# Designing a minibinder against a bacterial polymerase nucleotidyl transferase domain protein

Target sequence: MDFEKILPVIIKELEDNKIQYALIGGFAMGVWGISRATTDLDFLIAVEQSDKIERVLGKFWYKCVYKSENVSQFVSDLKPFGELDFLHAFREISTAMLKRAAVVEVMNGALKLKVLIPEDIIGLKIQAMVNNPSRRAREMSDIEMLLNYRGDKLDWSLIEKYFLLFSQKEEFEQLKAKYGKNK

Starting binder, 64 residues: MTKKEKRKFHRKLLKKYYNKFKKKLKKKGYTEEVFKLNMGELEFDVMEDDDFNEEKAEDLYRKA

Predicted starting complex, target first:
């Protein structure tokens, strides 16, 4: 994927159509200082706008290759454009993530876009870890990098809420003991 | 097989175990919203695995 060409086009269309979105996944990690190789763009969007996304992206040679109540995935026939993945926000927890999203500047100030805050990225990674134990090492590494790099700037109450929500209290206590810098 | 056809097949495999996943996670105390968030990420993983099959679907259920 050619991020410099694709990202401005997609963000402009989302904003022109007043779609509530936030970048997530590997690109979002990079915004918060955790460099990751990534080949896809991942978004959180309001579920009531998911049909609108389908129409908007159809204009750019993206085809819907999978859609469910929870997610939608689009692939372009033009290889530089790659795949766009959308997680649907439809309940209080995920719509609050969209509301908390940060506006950041990328491409040396040429583009402003919305990105999930680190606490909410951690929330998504906890669920990914619970879903697929074989990914635990990678997801935990990412969580620990965010906790170590962002440290005293994080809302630990929100992080605790996510660990409890996914029944991971013991894990939270271990991470708090290791990275809880407001000592 | 096109990407769309393959992902439709993968969805059928995942859906065979969907209710089993739901029952298992409810026994662990997960709410409907937590279950649905979990399923979204799992759907991404399954749809990106070109070699997803019934053995892998059973393995995901067993490991949950």
């Amino acid at each position: 994927m050619d991020f410099e060409k694709i990202l401005p086009v997609i963000i402009k269309e989302l904003e022109d159509n007043k779609i509530q979105y936030a970048l997530i996944g590997g690109f979002a990690m990079g915004v918060w200082g955790i460099s990751r190789a990534t080949t896809d763009l991942d978004f959180l969007i309001a579920v009531e706008q998911s049909d609108k996304i389908e129409r908007v992206l159809g204009k750019f040679w993206y085809k819907c290759v999978y859609k469910s109540e929870n997610v939608s995935q689009f692939v372009s026939d033009l290889k530089p454009f790659g795949e766009l993945d959308f997680l649907h926000a439809f309940r209080e927890i995920s719509t609050a993530m969209l509301k908390r999203a940060a506006v950041v500047e990328v491409m040396n100030g040429a583009l402003k876009l919305k990105v999930l805050i680190p606490e909410d990225i951690i929330g998504l990674k906890i669920q990914a870890m619970v879903n697929n134990p074989s990914r635990r090492a990678r997801e935990m590494s990412d969580i620990e990098m965010l906790l170590n790099y962002r440290g005293d700037k994080l809302d630990w109450s929100l992080i605790e809420k996510y660990f409890l929500l996914f029944s991971q209290k013991e894990e939270f206590e271990q991470l708090k003991a290791k990275y809880g810098k407001n000592k | 097989m096109t990407k769309k056809e393959k992902r439709k097949f993968h969805r059928k495999l995942l859906k065979k175990y969907y209710n089993k996943f739901k029952k298992k996670l409810k026994k662990k105390g997960y709410t409907e919203e937590v279950f649905k968030l979990n399923m979204g990420e799992l759907e991404f993983d399954v749809m990106e695995d070109d070699d997803f099959n019934e053995e892998k679907a059973e393995d995901l259920y067993r490991k949950a």

The target site combined a strand surface (including D42, Y66, V71 and D85), loop residues such as N70 and R91, and helices carrying I93, Q127, N131, R135 and F166. All structures and binding outcomes here were computed, and none was measured. Each design was compared with the reference, meaning the best design up to that point.

## Binder helix 1 and the target strands

The first design made the substitution R11E. R11 had no assignable partners, because the starting binder had no reliable docking position. The modelled interface improved greatly, and this became the reference. E11 lay against target Y66 in a defined complex. Removing a positive charge from this very basic helix may have helped.

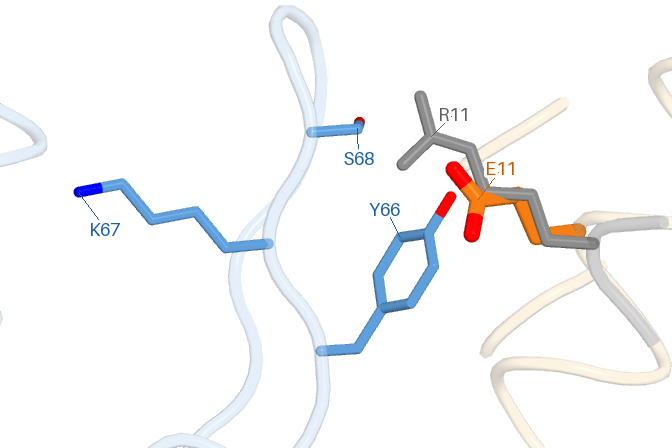
R11E near target Y66, K67 and S68, with the old side chain gray, the new one orange and target residues blue. Dashes in these pictures mark polar contacts in a single prediction; the text follows the consensus of the predictions, so the two can differ.

Next came E43W with E48H. Binder E43 had hydrogen-bonded to target Y66, S68 and N70, while E48 sat near the acidic target residues D42 and D85. Predicted affinity was far lower, with no dependable pose. Tryptophan probably could not replace E43's polar network, though histidine may have contributed too.

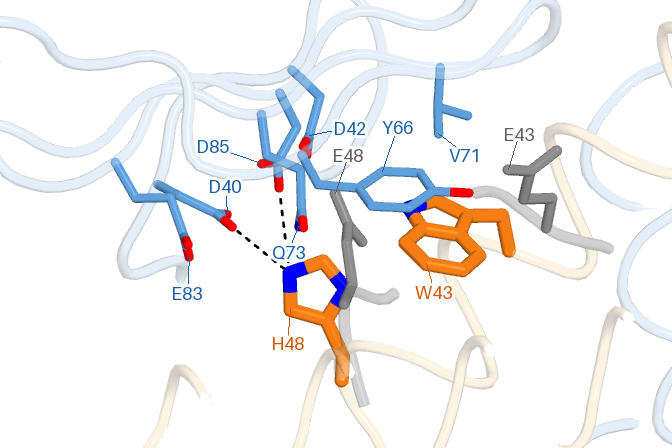
E43W and E48H with target D42, Y66, V71 and D85.

## Helix 2 against the R91 loop and F166

E33D shortened a side chain that rested on target R91, E92 and I93 and hydrogen-bonded to the backbone of the latter two. It was computed to be unfavorable. D33 kept these neighbors but lost the backbone bonds, plausibly through shorter reach in this setting.

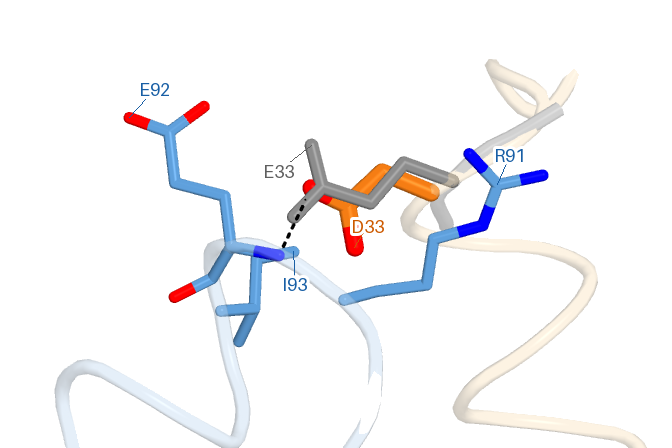
E33D beside target R91, E92 and I93.

Another design combined E33Y, E43N, M47V and L60S. Besides the E33 and E43 contacts, these affected M47 on target Y66 and Q73, and L60 on target N132. The modelled interface deteriorated sharply, leaving no clear placement. The loss could not be assigned to any one substitution.

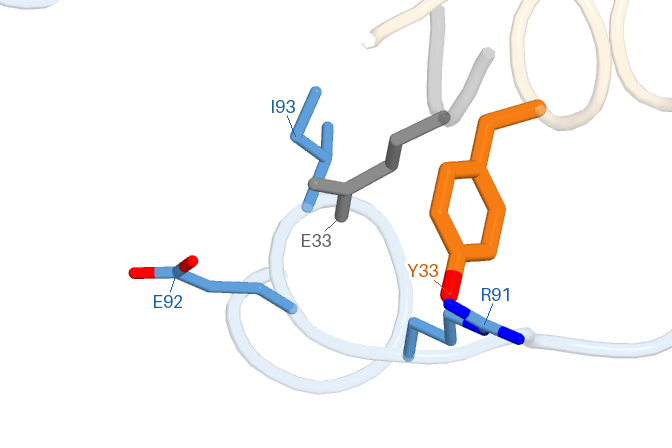
E33Y laid onto the reference pose, with target R91, E92 and I93.

V34A trimmed a valine that leaned on target F166. This was predicted to diminish binding greatly, and the pose became uncertain. This reference may have depended on that small hydrophobic contact.

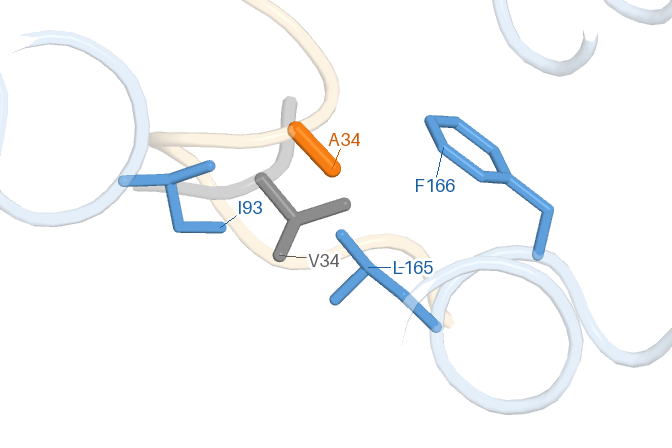
V34A near target I93, L165 and F166.

E33D was then paired with V34Y, altering the contacts with target R91–I93 and F166 together. The pair was computed to be strongly unfavorable. Y34 lay on target I93 and L165 instead of F166, and D33 touched only I93. The large ring seemingly shifted this end of the helix.

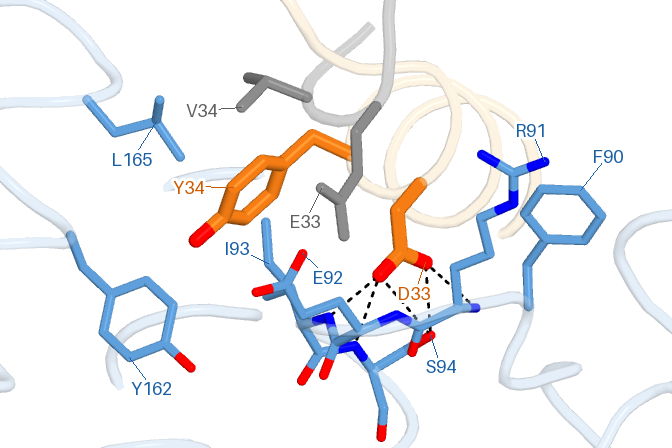
E33D and V34Y among target R91, E92, I93 and L165.

E33R reversed the charge of the residue lying along target R91, E92 and I93. Predicted affinity was much lower, and no convincing complex formed. Repulsion from R91 was one possible cause.

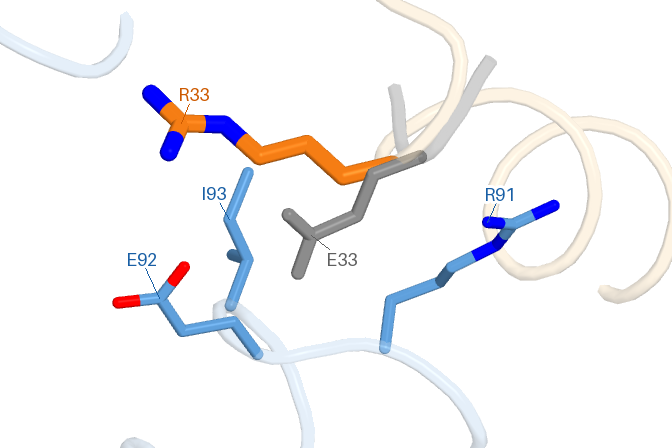
E33R next to target R91, E92 and I93.

R7Q, E33L, V34F and L42H came as a set. Binder R7 had a salt bridge to target E83 and a hydrogen bond to Q73, E33 and V34 met R91–I93 and F166, and binder L42 touched target N131. The set was predicted to diminish binding severely. With no trustworthy pose, the individual effects stayed unknown.

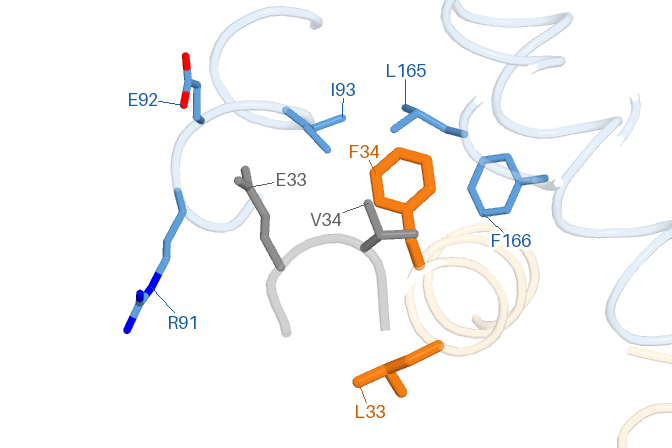
E33L and V34F laid onto the reference pose, with target R91, I93, L165 and F166.

## The middle of helix 2

E41D shortened a glutamate that contacted target Q127 and A128 and hydrogen-bonded to N131. The modelled interface deteriorated markedly. D41 kept all three partners, while binder N38 moved its side-chain hydrogen bond from N131 to Q127. Those modest changes did not explain so large a loss.

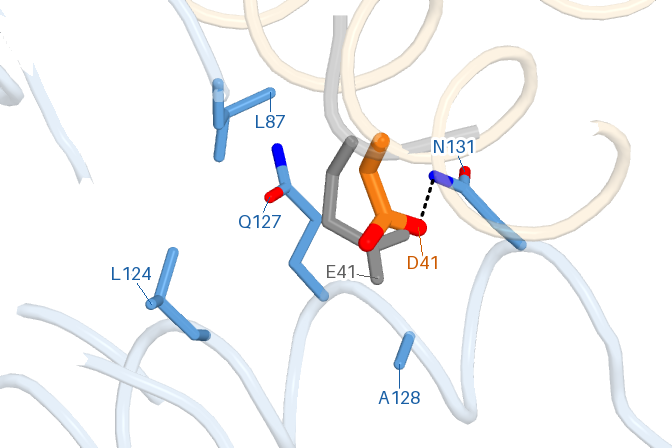
E41D with target Q127, A128 and N131.

The next design carried R7K, N38A, F44E and D45H. Binder R7 had paired with target E83, N38 with N131 and D45 with R135, while F44 nestled among target D42, V71, D85, F86 and L87. Predicted affinity was far lower, and docking was unresolved. A carboxylate between two aspartates seemed costly, but F44E was not tested alone.

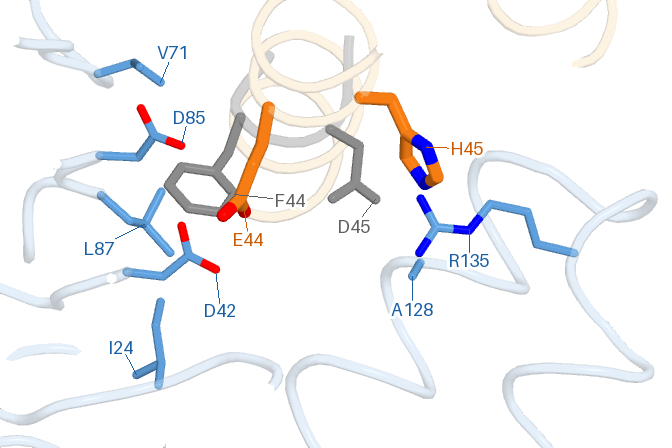
F44E and D45H laid onto the reference pose, with target D42, D85, L87 and R135.

F44Y added just a hydroxyl to the ring in that same pocket. It was computed to be highly unfavorable and gave no reliable pose. The pocket probably had little room or tolerance for a polar tip.

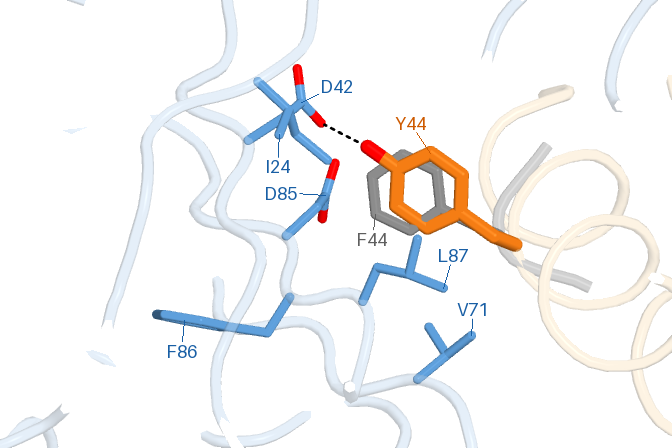
F44Y among target I24, D42, V71, D85 and L87.

## The binder loop and the length of helix 2

Y30F removed the hydroxyl from a binder loop residue resting on target F166. Predicted affinity was much lower, with the binder's position left uncertain. Y30 had shown no hydrogen bond to the target, so its contacts offered no explanation.

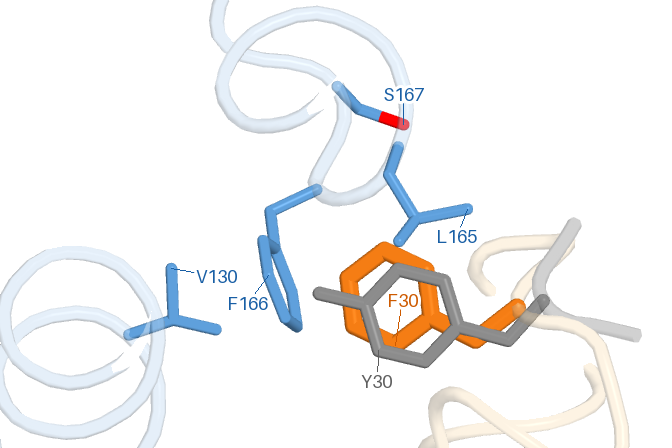
Y30F near target V130, L165 and F166.

One design joined E33D, V34A, G40A and E48Q. E33 and V34 had met target R91–I93 and F166, G40 only grazed target N70, V71 and L87, and E48 faced D42 and D85. The combination was predicted to boost binding and became the reference. D33 formed a salt bridge with R91 and retained the backbone bonds, A34 touched L165 and F166, A40 met N70, and Q48 stayed on D85 without the charge conflict.

E33D and V34A had each been unfavorable alone, so context evidently mattered. Relief of repulsion at position 48 and alanine's helix preference at 40 were plausible contributors, but neither was isolated.

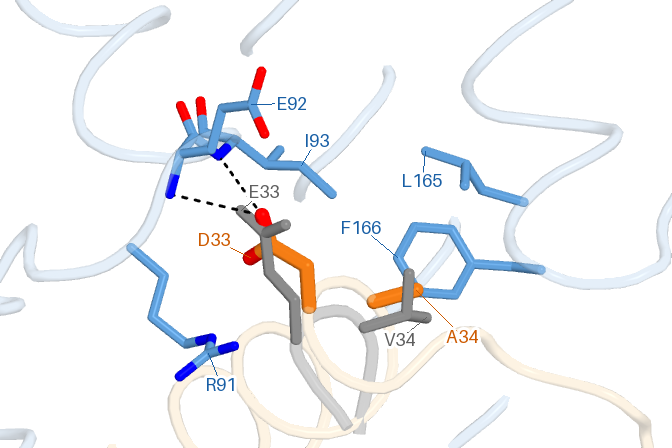
E33D and V34A with target R91, E92, I93, L165 and F166.

## The target helix around Q127 and the N70 loop

E41R was tried with K63S. Binder E41 had engaged target Q127, A128 and N131, and K63 touched target P133. The modelled interface improved, and both substitutions were carried forward. R41 hydrogen-bonded to the backbone of target L124, while S63 stayed on P133. Arginine's reach may have outweighed its closeness to the positive target R135, although the credit could belong to either substitution.

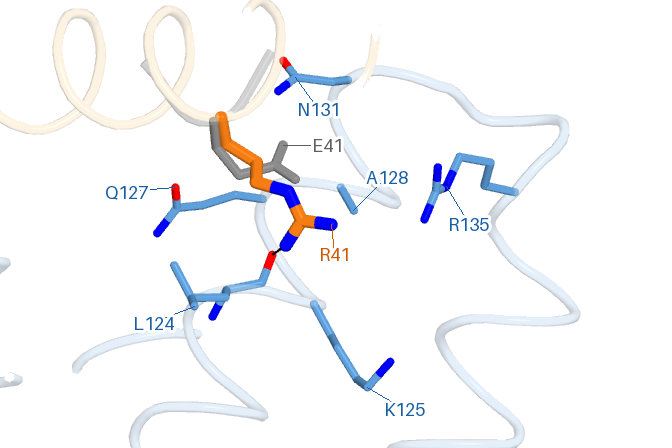
E41R near target L124, Q127, A128, N131 and R135.

N38V, M39W, R41L and S63K followed. Binder N38 had hydrogen-bonded to target N131, M39 had no consistent partner, R41 bound the L124 backbone, and S63 touched P133. Together they were computed to be unfavorable, so the reference stayed. V38 and L41 made nonpolar contacts around Q127, W39 merely brushed N70, and K63 remained on P133. Side-chain hydrogen bonds disappeared at 38 and 41, as did those from binder Q48 to target D42 and D85, suggesting that extra packing did not make up for them.

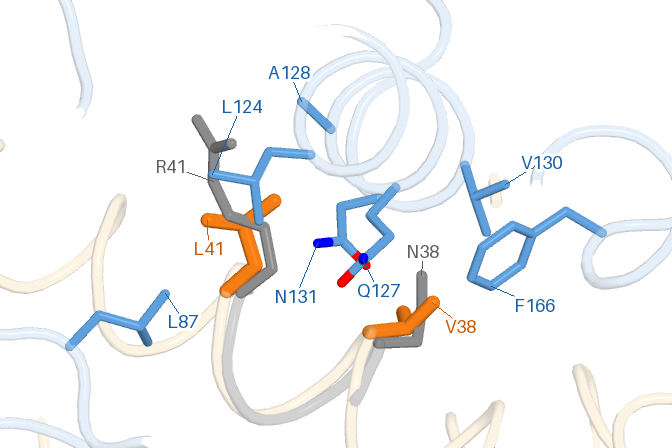
R41L and N38V with target L124, Q127, V130, N131 and F166.

A40V enlarged an alanine sitting against target N70 and F90. Predicted affinity was lower. V40 additionally reached target L87, but binder E11 lost its hydrogen bond to Y66. The branched side chain may have nudged the binder or suited the helix less well.

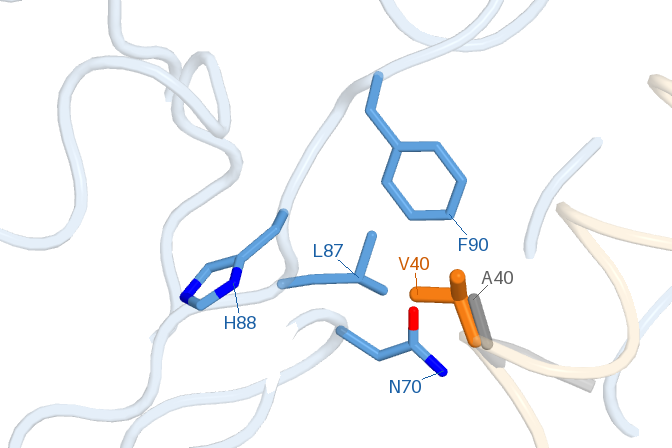
A40V near target N70, L87 and F90.

## What this target wants from a binder

The best design overall carried R11E, E33D, V34A, G40A, E41R, E48Q and K63S. Its modelled interface was well defined, and its predicted affinity was far higher than that of the start.

Its sequence: MTKKEKRKFHEKLLKKYYNKFKKKLKKKGYTEDAFKLNMARLEFDVMQDDDFNEEKAEDLYRSA

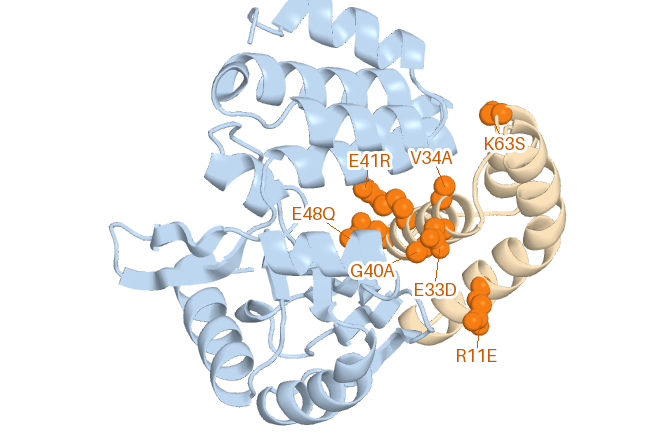
The whole final complex, with the target pale blue, the binder pale orange and side chains that differ from the start as orange spheres.

The predictions favored an interface built around binder helix 2. They called for phenylalanine at 44, in the pocket lined by target I24, V71 and L87, and tyrosine at 30 against target F166. Glutamate at 11, beside target Y66, gave the clearest single gain.

The best model also kept polar partners throughout: binder R7 for target Q73, N38 for N131, and E43 for Y66, S68 and N70. It had a long hydrogen-bond donor at 41, a neutral amide at 48 facing the target's aspartates, and an acid at 33 beside target R91. Alanines at 34 and 40 fitted as part of a combination.

The predictions disfavored arginine at 33, aspartate at 41, valine at 40, tyrosine at 44, and designs with aromatic rings at 34 or nonpolar replacements for hydrogen-bonding residues. They favored D33 and A34 only in the company of A40 and Q48, so those four are best treated as a set.